# Editing a nanobody against a Bacillaceae HIT protein

This site on a histidine triad (HIT) family protein from Bacillaceae poses a problem of mixed chemistry. Proline and aromatic rings lie among charged side chains and exposed loop backbone, so a binder must cover nonpolar surface while leaving polar groups with hydrogen-bond partners or access to water. All structures and outcomes here come from computation, with no affinity measured.

Target sequence: MNNSCIFCSVTKGDIPSNTIMENDWTKSFLDIRPINPGHTLVIPKMHVNSIHDLNEENYLRLMESVRQISSILHEKFTPRKVGIAIAGFDIEHLHIHVVPMYRYHDITSEKYLTGTILEADPNSLKEIEEFIKSE

Starting nanobody: QVQLVESGGGLVQPGGSLRLSCAASGFPVIVPDMYWVRQAPGKGPEWLSHMNFFTSSKKYTDSVKGRFTISRDNAKNTLYLQMNSLKPDDTAVYYCVADGIYDDDPDYWGQGTQVTVSS

Co-folded model of the target and the binder:
Amino acid sequence: MNNSCIFCSVTKGDIPSNTIMENDWTKSFLDIRPINPGHTLVIPKMHVNSIHDLNEENYLRLMESVRQISSILHEKFTPRKVGIAIAGFDIEHLHIHVVPMYRYHDITSEKYLTGTILEADPNSLKEIEEFIKSE
Amino acid sequence: QVQLVESGGGLVQPGGSLRLSCAASGFPVIVPDMYWVRQAPGKGPEWLSHMNFFTSSKKYTDSVKGRFTISRDNAKNTLYLQMNSLKPDDTAVYYCVADGIYDDDPDYWGQGTQVTVSS
């Protein structure tokens, strides 16, 4: 557990999040700069920087959470495809983007690549969280 | 199927007020960007106002700033346009518009509601 890491603080509950799914090994929560409704980050609770730093068991645990989130987002948002990416350098805690895609370039858009996606209103994120959790 | 249905138009005297509604249905997701557009006889469309769901930002063209207010009720999936201090030049068909969702989708337009401002 790294006290200076924002995502470690999220897994401890010290920083609030719009949590979609959590188990003993991973936490999945809405990105505050979403590309599309339902844009979710899936992170291991252990502090590692890169996917190759995980042993096989922890890799499989993380990727199973990714698969489950992908299934939830597909059902709730009816995207053309669920995009999956590992790309960010700004936080040195492994995080996997899981994104409902409607347009071909949603996860490669200029806004996403240049970091100009605006921070979402907390109430809008809460509405998305509630929608995902609804029957 | 996706539908946008406007209502609340009518005949009003100059200086009066109207509230337009746009009921949205059939969208697979919460629609992020919605607009009000009007078209007066013999003129091209004028894009009046825009609201983004994620940022809650609201934007207006200069001709309506201070007189018109866009808002939405997410529980009812309804967009509103409160129109105050109406002028004869505001006479037009008013449309609710949502951005196309998928690649190659055109924007979605309602059928329009007539607003007539006359003394």

Residues are numbered sequentially along each chain, without an antibody numbering scheme. Each round edits the current lead, the best-ranked design so far, and is compared with it. Both chains begin with a Tyr102, so take care to tell them apart.

## Round 1: S56G+Y102R

S56G+Y102R ranks worse than the starting design, which remains the current lead. Binder Ser56, in CDR2, hydrogen-bonds to target Asp121, while binder Tyr102, in CDR3, rests against target Tyr102 and hydrogen-bonds to the backbone of target Thr78. Glycine removes a hydroxyl, and arginine may bring positive charge near target Arg80. Either could hurt, but the variant cannot be placed reliably.

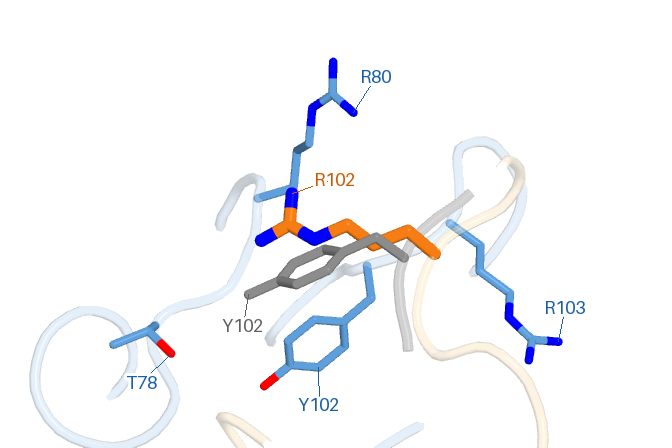
Y102R is shown with target Thr78, Arg80, Tyr102 and Arg103, with the old side chain gray, the new one orange and target residues blue. Throughout, dashed lines are the polar contacts of just the one model drawn; the text goes by what most predictions agree on, which may be fewer bonds.

## Round 2: I30E

I30E is predicted to bind far worse and is dropped. Binder Ile30, in CDR1, only grazes target Pro37 and Ile128, and no dependable binding mode emerges with glutamate. Both neighbors are nonpolar, so a carboxylate here probably gives up water without gaining a partner.

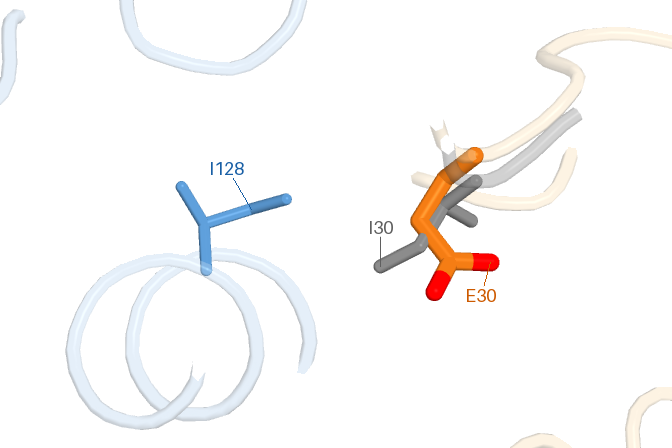
I30E is overlaid on the earlier design's pose beside target Ile128.

## Round 3: I101D

With I101D, predicted affinity decreases sharply, so isoleucine stays. Binder Ile101, in CDR3, lies against target Tyr102. Aspartate is shorter and charged, probably a poor match for that aromatic surface, although the variant's own contacts are uncertain.

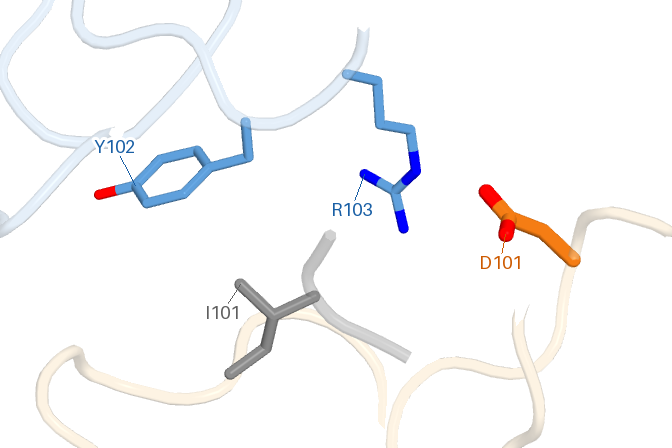
I101D is overlaid on the earlier design's pose with target Tyr102 and Arg103.

## Round 4: I30L+Y102L

I30L+Y102L ranks far worse and is discarded. The first edit moves a side-chain branch near target Pro37 and Ile128. The second removes both the ring that meets target Tyr102 and the hydroxyl that bonds to the target's Thr78 backbone. Hydrophobicity alone seems insufficient, but with paired edits and no trustworthy pose, the loss cannot be assigned.

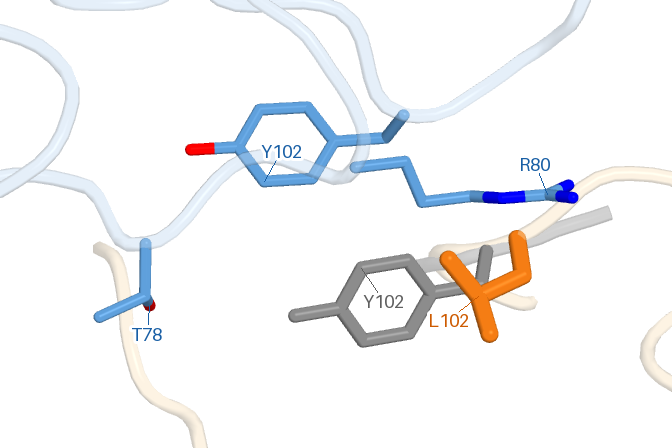
Y102L appears with target Thr78, Arg80 and Tyr102.

## Round 5: T55S+D99E

T55S+D99E is predicted to be tolerated, ranking about level with the current lead, which is retained. Binder Asp99 has no steady target contact, whereas the longer Glu99 reaches target Arg103 and forms a salt bridge. Binder Thr55 rests on target Leu118; Ser55 merely brushes target Asp121, and binder Ser56 takes over the Leu118 contact. Binder Phe53 also loses its backbone hydrogen bond to target Ser124. Gains and losses may cancel, so a new salt bridge need not improve a design.

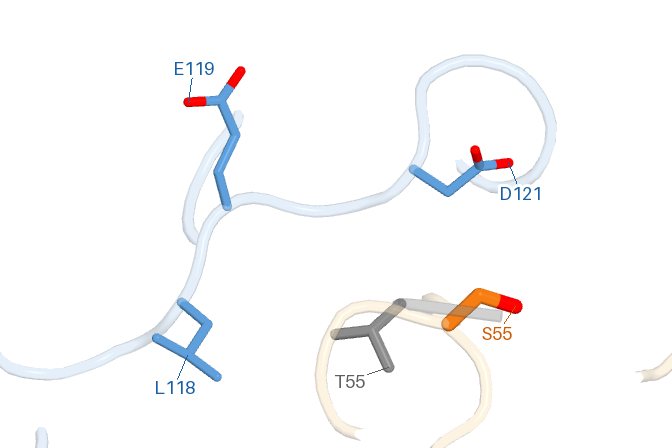
T55S is shown near target Leu118, Glu119 and Asp121.

## Round 6: F54H

F54H is expected to reduce affinity and is not kept. Binder Phe54, in CDR2, covers target Pro34, Asn36 and Pro37, and its backbone hydrogen-bonds to that of target Asp121. Histidine offers a smaller, more polar ring, plausibly less suited to the prolines. The modelled complex is too uncertain to confirm this.

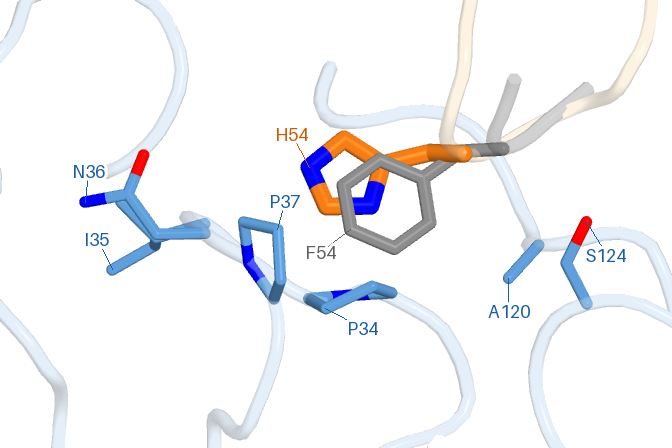
F54H is shown among target Pro34, Ile35, Asn36, Pro37, Ala120 and Ser124.

## Round 7: F53S+Y102F

F53S+Y102F ranks better and becomes the current lead. Binder Phe53 lies against target Ser124, Glu127 and Ile128, with a backbone hydrogen bond to Ser124; Ser53 only skims target Pro37 and Ser124. Binder Phe102 gives up the hydrogen bond to target Thr78, keeps contact with target Tyr102 and adds target Arg80.

Elsewhere, binder Pro28 gains target Phe131, and binder Ile30 settles against target Glu127 and Ile128, while binder Val29 and Thr55 leave target Tyr102 and Leu118, respectively. Removing the bulky ring at 53 may let CDR1 approach the target helix, but neither edit can be credited alone.

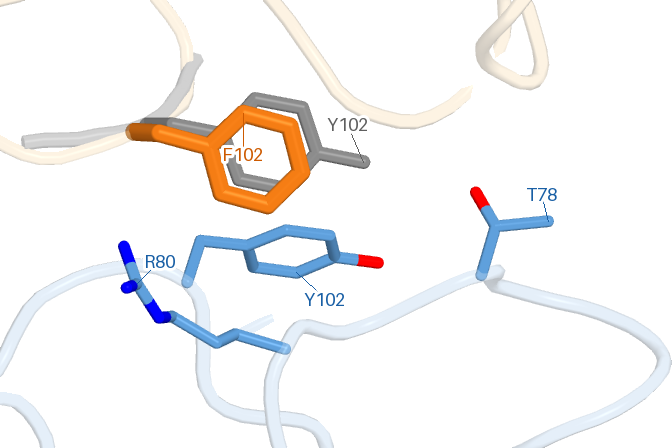
Y102F appears beside target Thr78, Arg80 and Tyr102.

## Round 8: V31E

V31E is predicted to be highly damaging, and valine stays. Binder Val31, in CDR1, sits against target Tyr102, while the glutamate variant finds no convincing placement. As in round 3, putting a carboxylate in place of a nonpolar partner for this ring is the likely cost.

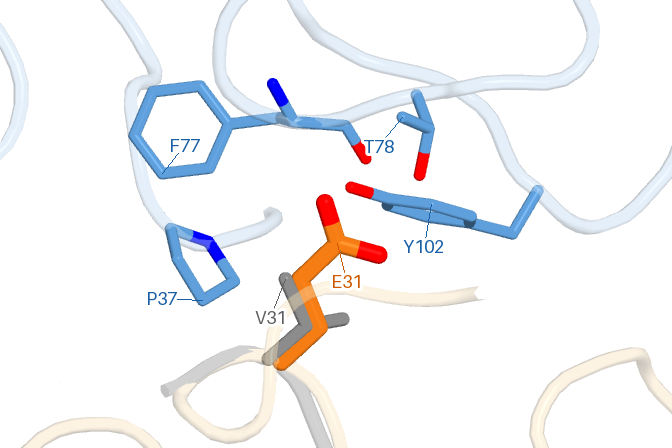
V31E is overlaid on the earlier design's pose with target Pro37, Phe77, Thr78 and Tyr102.

## Round 9: P28L+V31F

Predicted affinity decreases greatly with P28L+V31F, leaving the current lead unchanged. Binder Pro28 nestles against target Phe77 and Phe131, and binder Val31 against target Tyr102. Both replacements are nonpolar but larger, and leucine also releases proline's backbone constraint. Crowding or a reshaped CDR1 could be responsible; there is no reliable structure to decide.

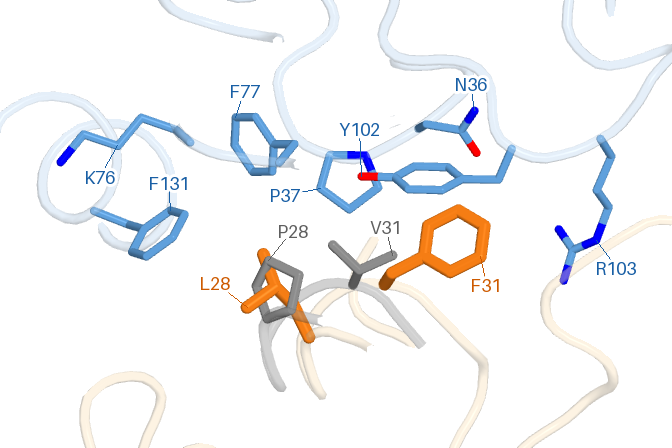
P28L+V31F is shown with target Asn36, Pro37, Lys76, Phe77, Tyr102, Arg103 and Phe131.

## Round 10: F27S+S53P

F27S+S53P ranks far worse and is set aside. Binder Phe27 has only a glancing contact with target Thr78, as binder Ser53 does with target Pro37 and Ser124. These contacts do not explain the loss, and the new ones are unresolved. Phe27 may support the fold of CDR1, or proline may distort CDR2.

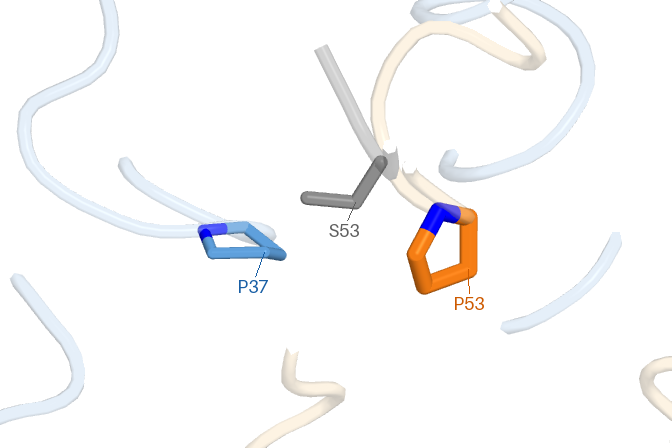
S53P is overlaid on the earlier design's pose beside target Pro37.

## Round 11: I30K+S53Q

I30K+S53Q is expected to reduce affinity severely, so neither edit is kept. Binder Ile30 now fits against target Glu127, Ile128 and Phe131, while binder Ser53 makes little contact. Lysine might pair with Glu127, but would also carry charge onto a largely nonpolar patch. That would echo round 2, although glutamine may contribute and the variant's pose is unclear.

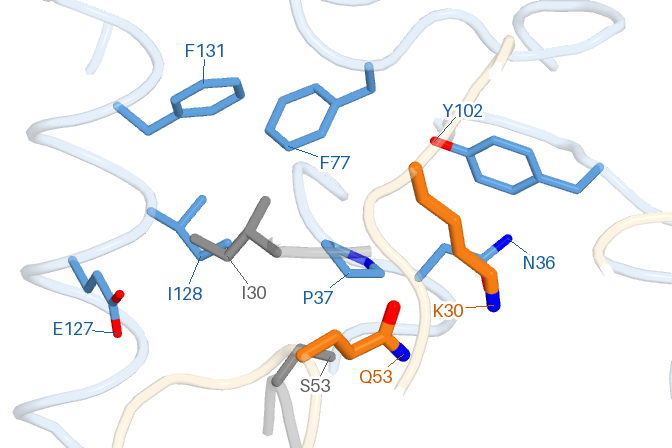
I30K+S53Q is overlaid on the earlier design's pose with target Asn36, Pro37, Phe77, Tyr102, Glu127, Ile128 and Phe131.

## Round 12: F27N+F54S

F27N+F54S is predicted to bind far worse and is rejected. Binder Phe54 spans the target loop from Pro34 to Pro37, a surface that serine is probably too small to cover. Binder Phe27 hardly reaches target Thr78, but may matter internally. Without a credible complex, both explanations remain open.

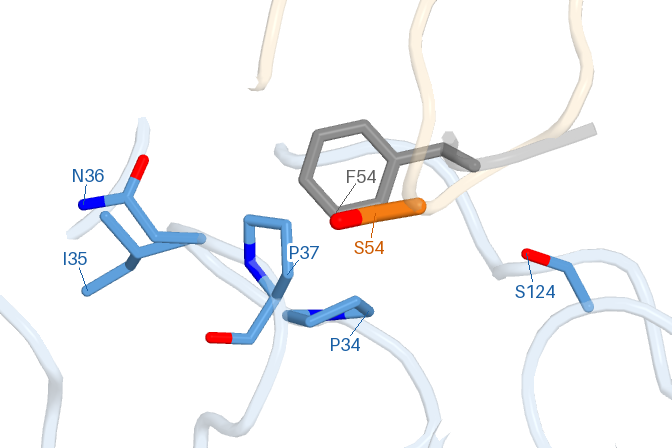
F54S appears with target Pro34, Ile35, Asn36, Pro37 and Ser124.

## Round 13: T55G+F102Y

T55G+F102Y ranks far worse, and the current lead stands. Binder Thr55 only brushes target Asp121 and Ser124, but glycine could loosen CDR2. Tyrosine restores a hydroxyl where binder Phe102 meets target Arg80 and Tyr102, perhaps fitting poorly after the shifts of round 7. The variant's placement is uncertain, and this paired reversal does not isolate the hydroxyl's effect.

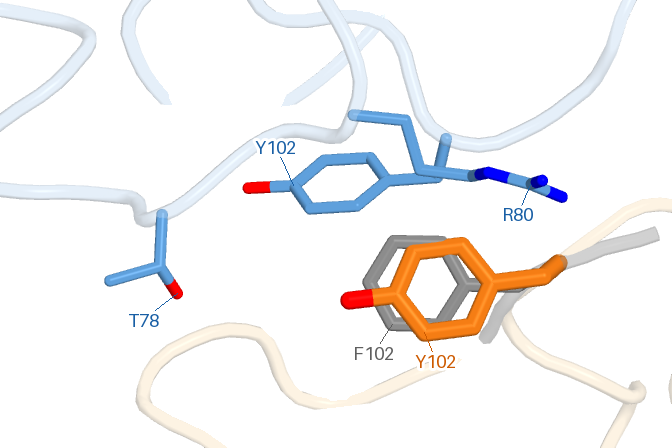
F102Y is shown near target Thr78, Arg80 and Tyr102.

## Round 14: I101L

With I101L, predicted affinity increases, and the edit joins the current lead. Binder Ile101 presses against target Tyr102, whereas Leu101 only lightly touches target Tyr102 and Arg103, so the contacts do not explain the gain. Unlike the earlier aspartate, leucine preserves nonpolar character, and its different branching may suit the CDR3 backbone.

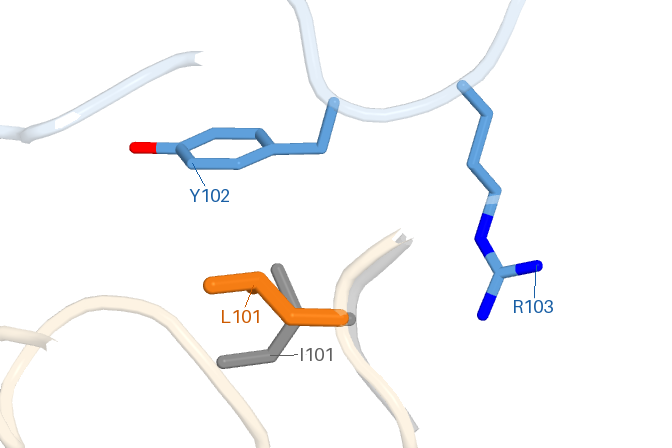
I101L appears beside target Tyr102 and Arg103.

## Round 15: F102L+D103E

F102L+D103E is predicted to be damaging and is not carried forward. Binder Leu102 still meets target Tyr102 but loses the ring's contact with target Arg80. Binder Asp103 lies against target Arg103 and hydrogen-bonds to the backbone of target Tyr104, while Glu103 holds no steady contact. The charge is unchanged, suggesting that reach matters for this bond, though either edit could lower the ranking.

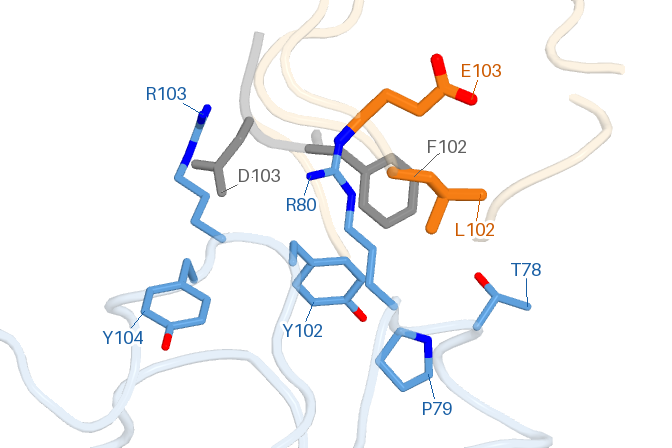
F102L+D103E is shown with target Thr78, Pro79, Arg80, Tyr102, Arg103 and Tyr104.

## Round 16: S53K

S53K is expected to enhance affinity and gives the new current lead. Where binder Ser53 only skims the surface, Lys53 rests on target Pro37 and makes a backbone hydrogen bond to target Ser124. Binder Ser56 also gains a backbone hydrogen bond to target Asp121. No salt bridge appears, so the benefit plausibly comes from lysine's hydrocarbon stem and a better-seated CDR2.

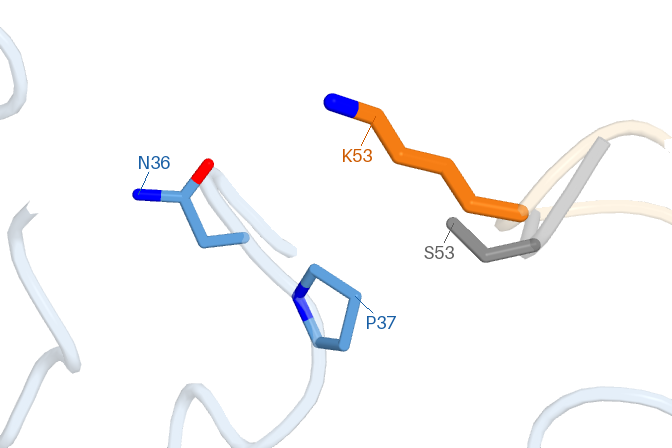
S53K appears next to target Asn36 and Pro37.

## Round 17: F54N

F54N ranks worse, so phenylalanine stays. Binder Phe54 covers target Pro34, Asn36, Pro37 and Ala120, with backbone hydrogen bonds to target Asp121 and Ser124. Asn54 keeps the Pro34 contact and Ser124 bond, and adds hydrogen bonds to the backbone of target Pro34 and Ile35. Binder Lys53 gains a bond to target Asn36, and binder Ile30 reaches target Phe77.

However, the ring's broader coverage disappears, as do the backbone bonds from binder residues 54 and 56 to target Asp121. The new contacts apparently fail to compensate, consistent with the result for histidine.

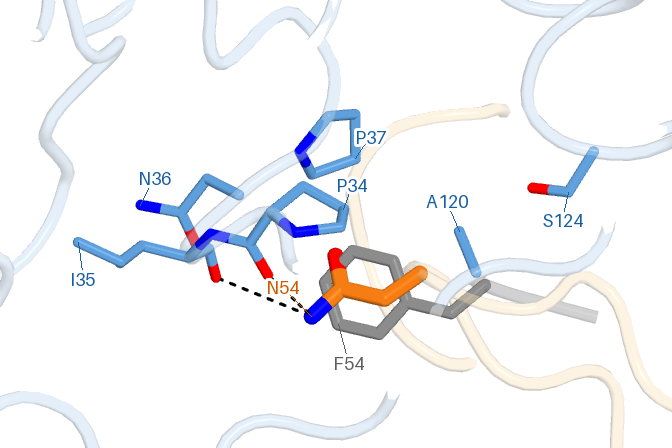
F54N is shown among target Pro34, Ile35, Asn36, Pro37, Ala120 and Ser124.

## Round 18: T55I+S57E

T55I+S57E is predicted to be advantageous, and both edits are kept. Like threonine, binder Ile55 grazes target Asp121 and Ser124, now also brushing target Glu119. Binder residue 57 has only faint contact with target Asp121 before and after. Over in CDR3, binder Leu101 gains a backbone hydrogen bond to target Arg103. The local contacts explain little; a subtle repositioning is possible, with neither edit isolated as its cause.

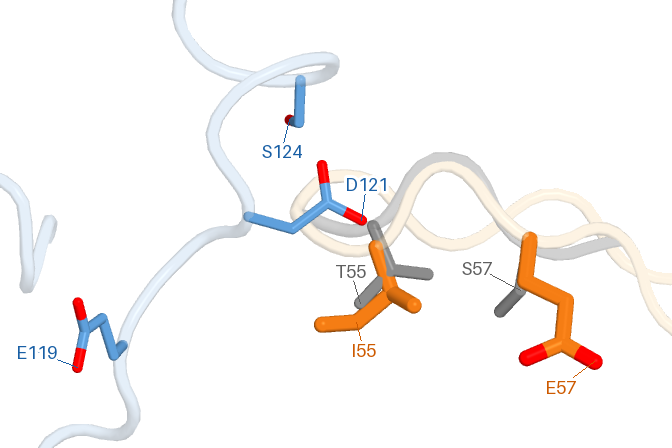
T55I+S57E appears with target Glu119, Asp121 and Ser124.

## The resulting design: F53K+T55I+S57E+I101L+Y102F

The design from round 18 is the best overall. It ranks far better than the start, and its interface is predicted with confidence.

Final nanobody: QVQLVESGGGLVQPGGSLRLSCAASGFPVIVPDMYWVRQAPGKGPEWLSHMNKFISEKKYTDSVKGRFTISRDNAKNTLYLQMNSLKPDDTAVYYCVADGLFDDDPDYWGQGTQVTVSS

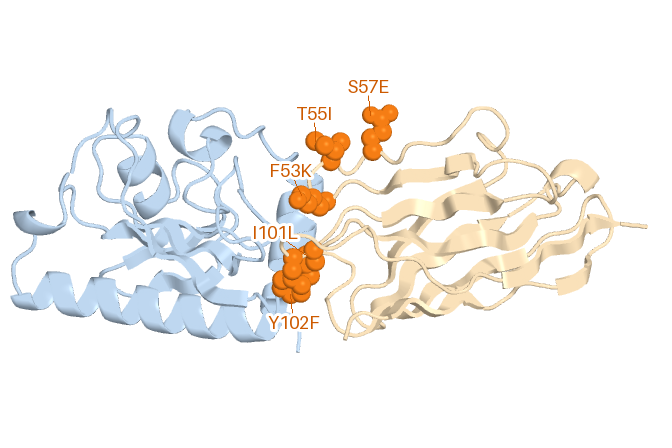
The whole final complex shows the target in pale blue and the binder in pale orange, with side chains that differ from the start as orange spheres.

## What this target wants from a binder

In CDR1, the predictions favor compact nonpolar side chains: Pro28 against target Phe77 and Phe131, Ile30 against target Glu127, Ile128 and Phe131, and Val31 against target Tyr102. Framework Arg72 and Asn74 supply the polar partners for target Glu127, through a salt bridge and a hydrogen bond, though neither is varied here.

In CDR2, they favor phenylalanine at 54 over the target's Pro34 to Pro37 loop, and lysine over serine at 53. Both positions make backbone hydrogen bonds to target Ser124, while binder Ser56 bonds to target Asp121. The lightly engaged positions 55 and 57 accept isoleucine and glutamate together.

In CDR3, they favor leucine at 101 beside target Tyr102, phenylalanine at 102 against target Arg80 and Tyr102, and a short aspartate at 103 bonding to the target's Tyr104 backbone. Binder Gly100 and Leu101 add backbone hydrogen bonds to target Arg103.

The predictions argue against acidic residues at binder positions 30, 31 and 101, and smaller polar residues at 54. Paired edits suggest, less directly, avoiding extra bulk at 28 and 31, the loss of Phe27, or a nonaromatic residue at 102. Overall, they favor well-fitted nonpolar contacts supported by backbone hydrogen bonds, and extra polar contacts do not reliably improve on that fit.